The starting design was a nanobody modelled against a Lactamase_B domain-containing protein from Rhabditida.

Target sequence: MRAARIYRPYRKLSPHIEVWKTPGHTQHDLSVLVHDVASYGTMAIVGDLIPSEALISEKRDALDEESVWDSAIKRQNANLIICMADWIVPGHGQPFRVLPHYRQKAGCTRLLAQRHNAVKI

Starting nanobody: QVKLQESGGGLVQPGGSLRLSCASSVPLSSLIDMGWYRQAPGKQRELVAGIFSFGRTLYADSVKGRFTISRDDAKNTVFLQMNSLTTEDTAVYYCNALAMVRDRVVEYWGQGTQVTVSS

In silico complex, binder last:
């Protein structure tokens, strides 16, 4: 049996543009990170990985009757985006700024929160 | 499997400086991020500094302005420059990396390197 290989989850298209594989809503979802956007910083265009700001600010798992490929992986990948972006363009609704408490909830600065989304080997 | 090897720890006087290195067995570009954590006796392991693949850094409040994290992709190595050390910086320092394995984020840890700050 072959040992599990690490997998680069992104590809750089240019010095400022990265495409990240961020499955969760579907198996093949992508997100685009655009770095150094004037007035915005790093912007992440995420589609239904993060359907709206309300999912982050009020309910992280409020995915009602919508079909979701894998909710745990979706949450993991949403949290990674929240840690990397200054602004998010969601699937539905207006672009929004990533507030410090969103990053705190996502675990960007605390080991315990990061462990909820990571598999230890 | 990712292997991480810390080096550069040791004994240093208060006010001194030390530079930690963490060598990775895989290219740094294949990782999501890397960071340094520390654990003093009787305390929980805490984040010291982190660096994302695109260069954003973050620091614990207790080390801001004194510590600098950096990376050298050609050497597969992340560094932690520690200046103005105090006895409260005494701890085992661990290198950490996040990677993607089969759609899941996985943590990898080094063995740790002891830093002791004492007169």
């Amino acid at each position: 049996m072959r040992a599990a290989r690490i997998y680069r989850p992104y590809r750089k298209l240019s010095p400022h543009i990265e495409v990240w594989k961020t499955p969760g809503h579907t198996q093949h979802d992508l997100s685009v990170l655009v770095h150094d956007v004037a007035s915005y910083g790093t912007m992440a265009i995420v589609g239904d990985l993060i359907p709206s700001e309300a999912l982050i600010s009020e309910k992280r798992d409020a995915l009602d009757e919508e079909s979701v490929w894998d909710s745990a992986i979706k949450r993991q990948n949403a949290n990674l985006i929240i840690c990397m972006a200054d602004w998010i363009v969601p699937g539905h609704g207006q672009p929004f700024r990533v507030l410090p408490h969103y990053r705190q909830k996502a675990g960007c600065t605390r080991l315990l929160a990061q462990r909820h989304n990571a598999v230890k080997i | 499997q990712v292997k991480l090897q810390e080096s550069g720890g040791g004994l240093v006087q208060p006010g001194g400086s030390l530079r930690l290195s963490c060598a990775s067995s895989v290219p740094l570009s294949s990782l999501i991020d890397m960071g340094w954590y520390r654990q003093a006796p009787g305390k929980q392991r805490e984040l010291v500094a982190g660096i994302f693949s695109f260069g954003r850094t973050l620091y614990a409040d207790s080390v801001k302005g004194r510590f600098t994290i950096s990376r050298d992709d050609a050497k597969n190595t992340v560094f932690l420059q520690m200046n103005s050390l105090t006895t409260e910086d005494t701890a085992v320092y661990y290198c950490n990396a996040l990677a993607m394995v089969r759609d899941r984020v996985v943590e990898y840890w080094g063995q740790g390197t002891q830093v002791t700050v004492s007169s």

Residues are numbered sequentially along each chain, not by an antibody scheme. The binder's CDR1 lay against target Arg8, Tyr10 and Trp20, and its CDR2 covered the patch around target Met84. CDR3 paired its backbone with target Tyr7 and reached target Gln76 and Leu80 on a helix.

All structures and outcomes here came from computation, not measurement. Each mutant was compared with its parent, the best design up to that point.

## Mutant 1: S29Y/F52Y

Binder Ser29 hydrogen-bonded to target Arg8 and Tyr10, while binder Phe52 rested on target Cys83 and Met84. With S29Y/F52Y, predicted binding was about flat, and the parent was kept.

Tyr29 traded the hydrogen bonds to Arg8 for packing but kept the backbone bond to Tyr10, and Tyr52 touched only Met84. Binder Arg104 also lost contact with target Val119. Together, the tyrosines seemed tolerated.

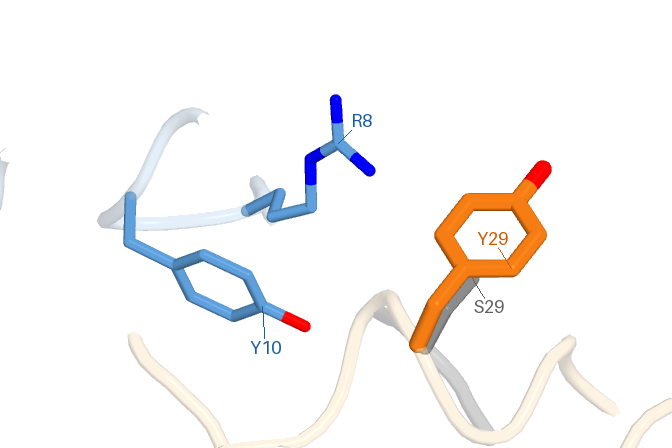
S29Y beside target Arg8 and Tyr10, with the old side chain gray, the new one orange and target residues blue. Here and below, any dashes link polar atoms that lie close in one sampled model; the text goes by what most predictions agree on, which may be fewer bonds.

## Mutant 2: M100L/V105L

In CDR3, Met100 lay against target Tyr7 and Pro9, and Val105 against target Gln76 and Leu80, each also making a backbone hydrogen bond. Relative to the parent, predicted binding deteriorated sharply.

The mutant could not be placed reliably. Leucine preserved hydrophobicity, so shape may have mattered at one or both sites.

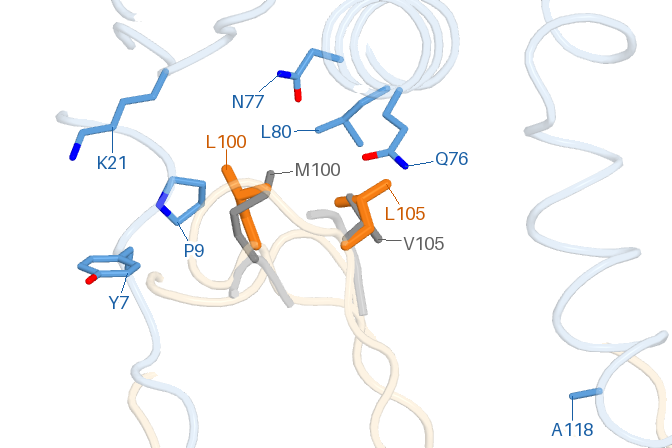
M100L/V105L near target Tyr7, Pro9, Gln76 and Leu80.

## Mutant 3: R104I/Y108F

CDR3 residues Arg104 and Tyr108 touched target Val119 and Ile121, respectively. R104I/Y108F was predicted to strongly disfavor binding.

No dependable complex emerged. Losing a charge and a hydroxyl may have altered the loop's conformation, but neither edit could be blamed individually.

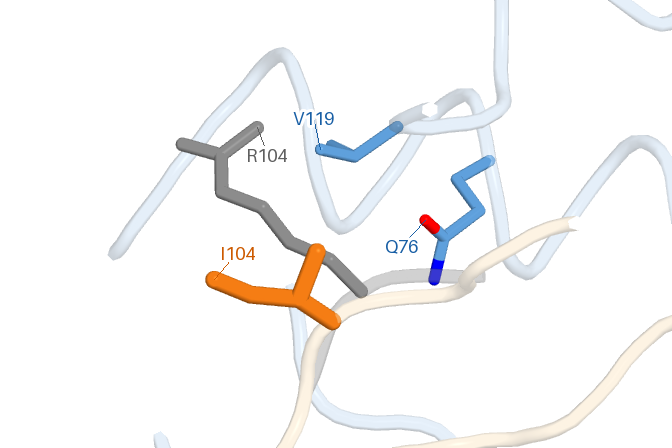
R104I overlaid on the parent's pose, near target Gln76 and Val119.

## Mutant 4: R102G

Binder Arg102, in CDR3, leaned on target Ala4. With glycine there, modelled engagement of the target waned greatly.

The binding geometry became uncertain. So small a contact hardly explained the loss; glycine's flexibility may have loosened the loop.

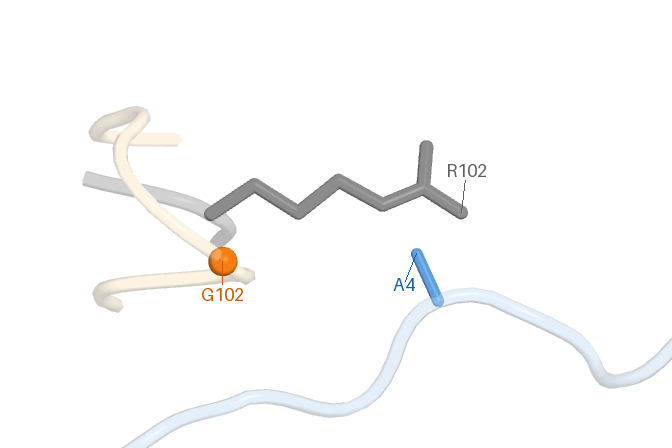
R102G overlaid on the parent's pose, beside target Ala4.

## Mutant 5: A99P

Binder Ala99 sat against target Ile6 early in CDR3. The A99P mutant's predicted affinity was far below the parent's.

No clear placement was found. Proline restricts the backbone and may have disturbed the neighboring bond between binder Met100 and target Tyr7.

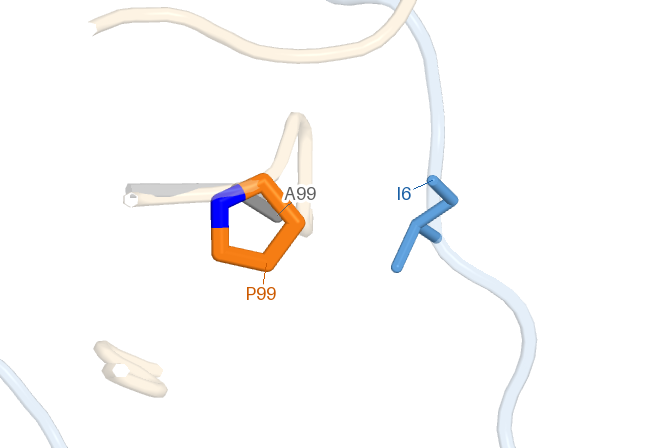
A99P overlaid on the parent's pose, beside target Ile6.

## Mutant 6: F54N

Phe54 in CDR2 packed against target His35 and Met84. The prediction was that F54N would severely compromise binding.

The model settled on no trustworthy arrangement. Small, polar asparagine was probably a poor substitute for a ring that covered histidine and methionine side chains.

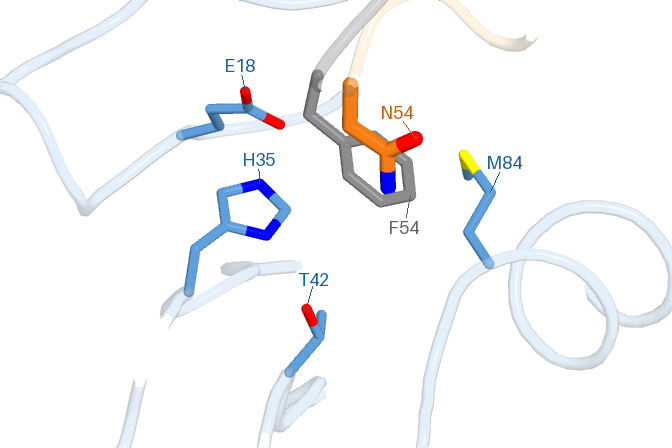
F54N among target Glu18, His35, Thr42 and Met84.

## Mutant 7: F52L

Phe52, also in CDR2, covered target Cys83 and Met84. With F52L, computed binding was far down against the parent.

New contacts could not be assigned. Since tyrosine had been tolerated here in mutant 1, the site appeared to prefer a flat aromatic ring to a branched hydrophobe.

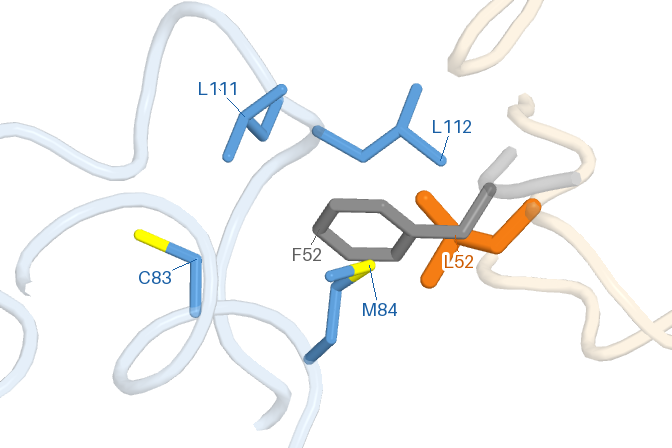
F52L near target Cys83, Met84, Leu111 and Leu112.

## Mutant 8: R56T/R104E

Arg56 in CDR2 formed a salt bridge with target Asp86 and hydrogen-bonded to the backbone of target Met84, while binder Arg104 touched target Val119. Predicted binding fell steeply relative to the parent.

The complex was left unresolved. Losing the polar contacts of Arg56 was a plausible cause, though the charge reversal at binder position 104 could have contributed.

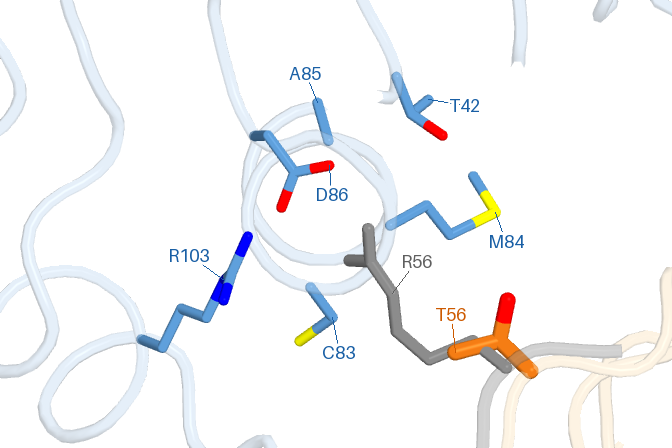
R56T overlaid on the parent's pose, near target Met84, Asp86 and Arg103.

## Mutant 9: S30P/M100I

Ser30 in CDR1 only grazed target Ile6, Tyr7 and Arg8, whereas binder Met100 lay against target Tyr7 and Pro9. Together, the edits heavily disfavored binding in the model.

No reliable structure resulted. Both mutants that replaced Met100 fared badly, suggesting that its flexible, unbranched chain suited the site, but each carried a second edit. Here proline might also have distorted CDR1.

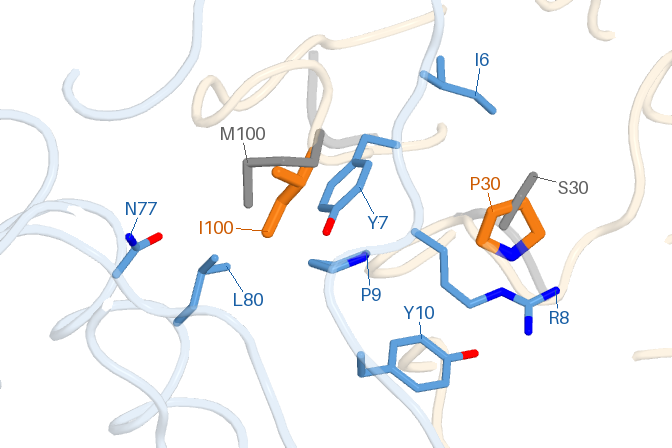
S30P/M100I overlaid on the parent's pose, near target Ile6, Tyr7, Arg8 and Pro9.

## Mutant 10: R56G

R56G removed the binder side chain that linked target Asp86 and the Met84 backbone. Predicted engagement of the target waned drastically.

Although the mutant's placement was uncertain, this single edit pointed to Arg56 itself as important, with glycine's flexibility a possible added cost.

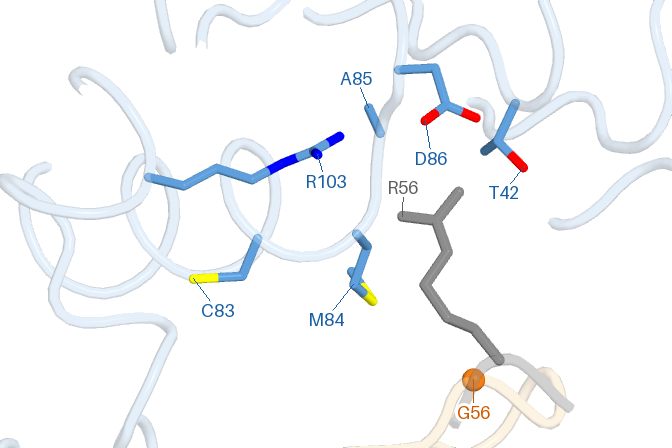
R56G near target Met84, Asp86 and Arg103.

## Mutant 11: I32V/V106E

Ile32 in CDR1 nestled against target Trp20 and Leu80, and Val106 in CDR3 against target Val119 and Ile121. The mutant's affinity was estimated to be much lower than the parent's.

No convincing complex was obtained. Either shortening the isoleucine or putting a charge against hydrophobic partners could have been responsible.

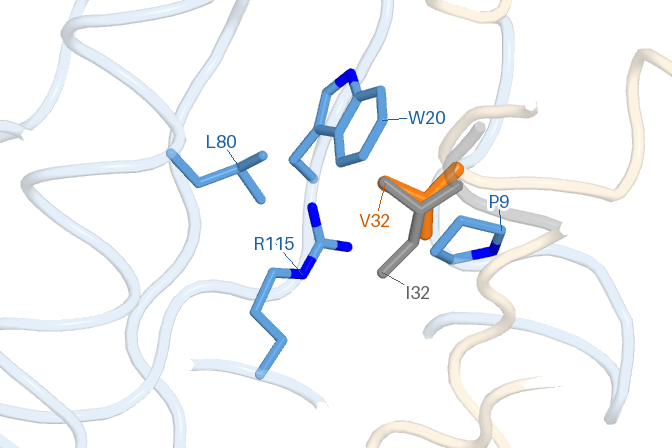
I32V near target Pro9, Trp20 and Leu80.

## Mutant 12: R56Y

Binder Arg56 paired with target Asp86 but also lay near the like charge of target Arg103. According to the model, R56Y would badly compromise binding.

The nanobody again lacked a well-defined position. Neither tyrosine, glycine nor threonine can form a salt bridge, so arginine's polar contacts probably outweighed the nearby repulsion.

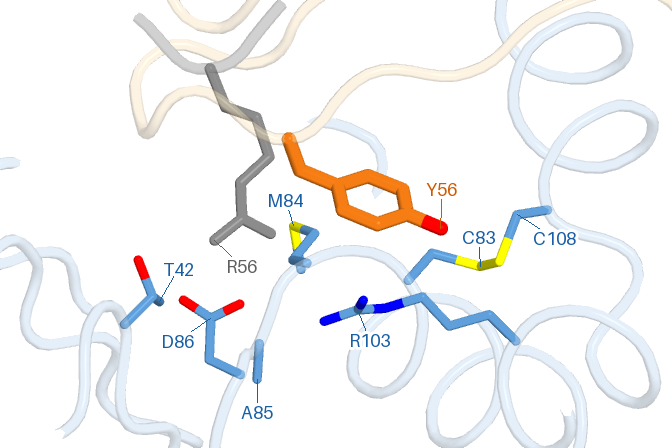
R56Y near target Met84, Asp86, Arg103 and Cys108.

## Mutant 13: S53V

Ser53 in CDR2 touched target Tyr10. With S53V, predicted binding was up, and this mutant replaced the starting design as parent.

Val53 kept that contact and also reached target Trp20. Its extra nonpolar bulk probably fitted the two aromatic rings better.

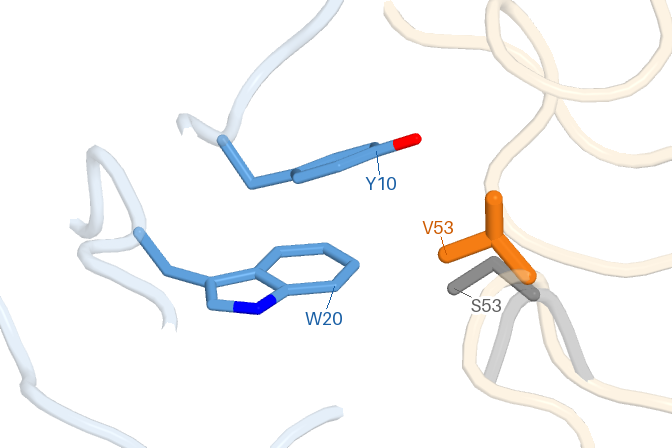
S53V beside target Tyr10 and Trp20.

## Mutant 14: S30D/V53Y

Binder Ser30 lay at the fringe of target Ile6, Tyr7 and Arg8, and binder Val53 contacted target Tyr10 and Trp20. Relative to the parent, predicted binding improved, and both edits were carried forward.

Asp30 formed a salt bridge with Arg8. Tyr53 packed against target Tyr10, Glu18 and Trp20 and hydrogen-bonded to the latter two, while framework Tyr37 lost contact with target Leu111. Charge pairing and a ring with a polar tip were both plausible contributors, but their effects could not be separated.

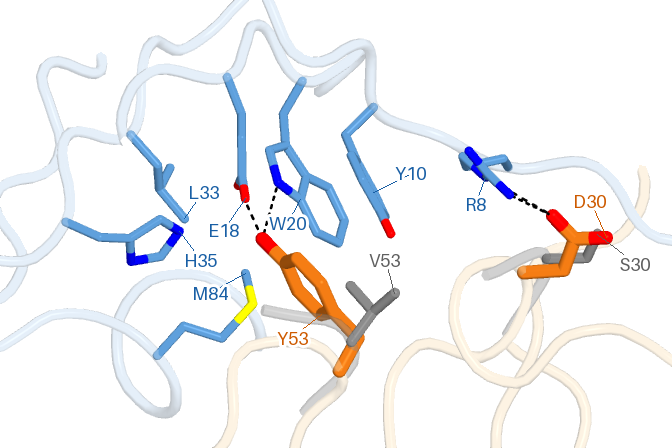
S30D/V53Y near target Arg8, Tyr10, Glu18 and Trp20.

## Mutant 15: D103E

In this parent, Asp103 in CDR3 hydrogen-bonded to target Tyr7 and, through its backbone, to target Gln76. D103E had a roughly neutral influence on computed binding and was not adopted.

Glu103 kept the backbone bond, lost the bond to Tyr7 and touched target Pro23, while binder Glu107 gained contact with target Arg115. These changes may have balanced out.

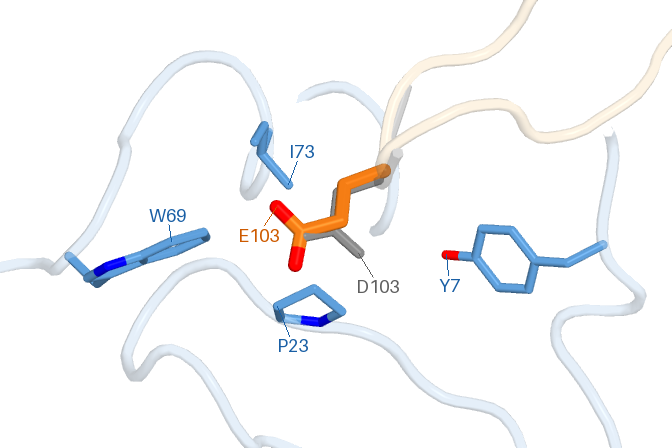
D103E near target Tyr7, Pro23, Trp69 and Ile73.

## Mutant 16: S29D/D103E

Binder Ser29 bonded through its side chain to target Arg8, as binder Asp103 did to target Tyr7, and both also made backbone hydrogen bonds. Modelled engagement persisted essentially unchanged, so the parent stayed.

Both side-chain bonds disappeared, but the backbone bonds to target Arg8, Tyr10 and Gln76 remained. These two positions therefore seemed to act mainly through the backbone.

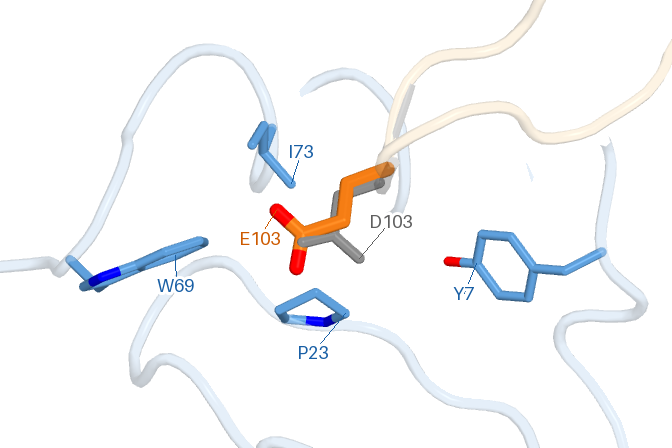
The D103E edit of this pair, near target Tyr7, Pro23, Trp69 and Ile73.

## The final design and what the target wants

The best design was mutant 14, which differed from the start by S30D/S53Y. It was predicted to bind better than the start, with a confidently modelled interface.

Final nanobody: QVKLQESGGGLVQPGGSLRLSCASSVPLSDLIDMGWYRQAPGKQRELVAGIFYFGRTLYADSVKGRFTISRDDAKNTVFLQMNSLTTEDTAVYYCNALAMVRDRVVEYWGQGTQVTVSS

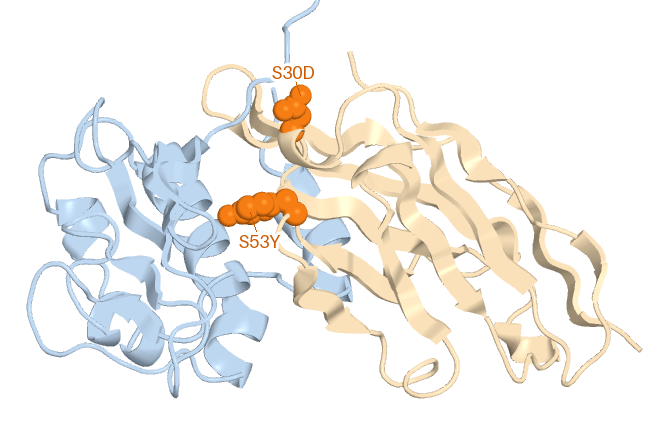
The final complex, with the target pale blue, the binder pale orange and the side chains that differ from the start as orange spheres.

The predictions favored a binder with an aromatic CDR2: a ring at position 52 and phenylalanine at 54 around target Met84, followed by arginine at 56 to reach target Asp86. The room for improvement lay at binder position 53, facing target Tyr10, Glu18 and Trp20. Valine outdid serine there, and tyrosine did better still when accompanied by aspartate at 30, opposite target Arg8.

Binder positions 29 and 103 accepted the side chains tried, with backbone bonding largely preserved. Elsewhere in CDR3, the predictions favored keeping Ala99 and Arg102. Less certainly, because the evidence came from paired edits, they also favored the binder's original Ile32, Met100, Arg104, Val105, Val106 and Tyr108. They argued against proline at 99, glycine at 102, removing either CDR2 phenylalanine ring, and giving up the arginine at 56.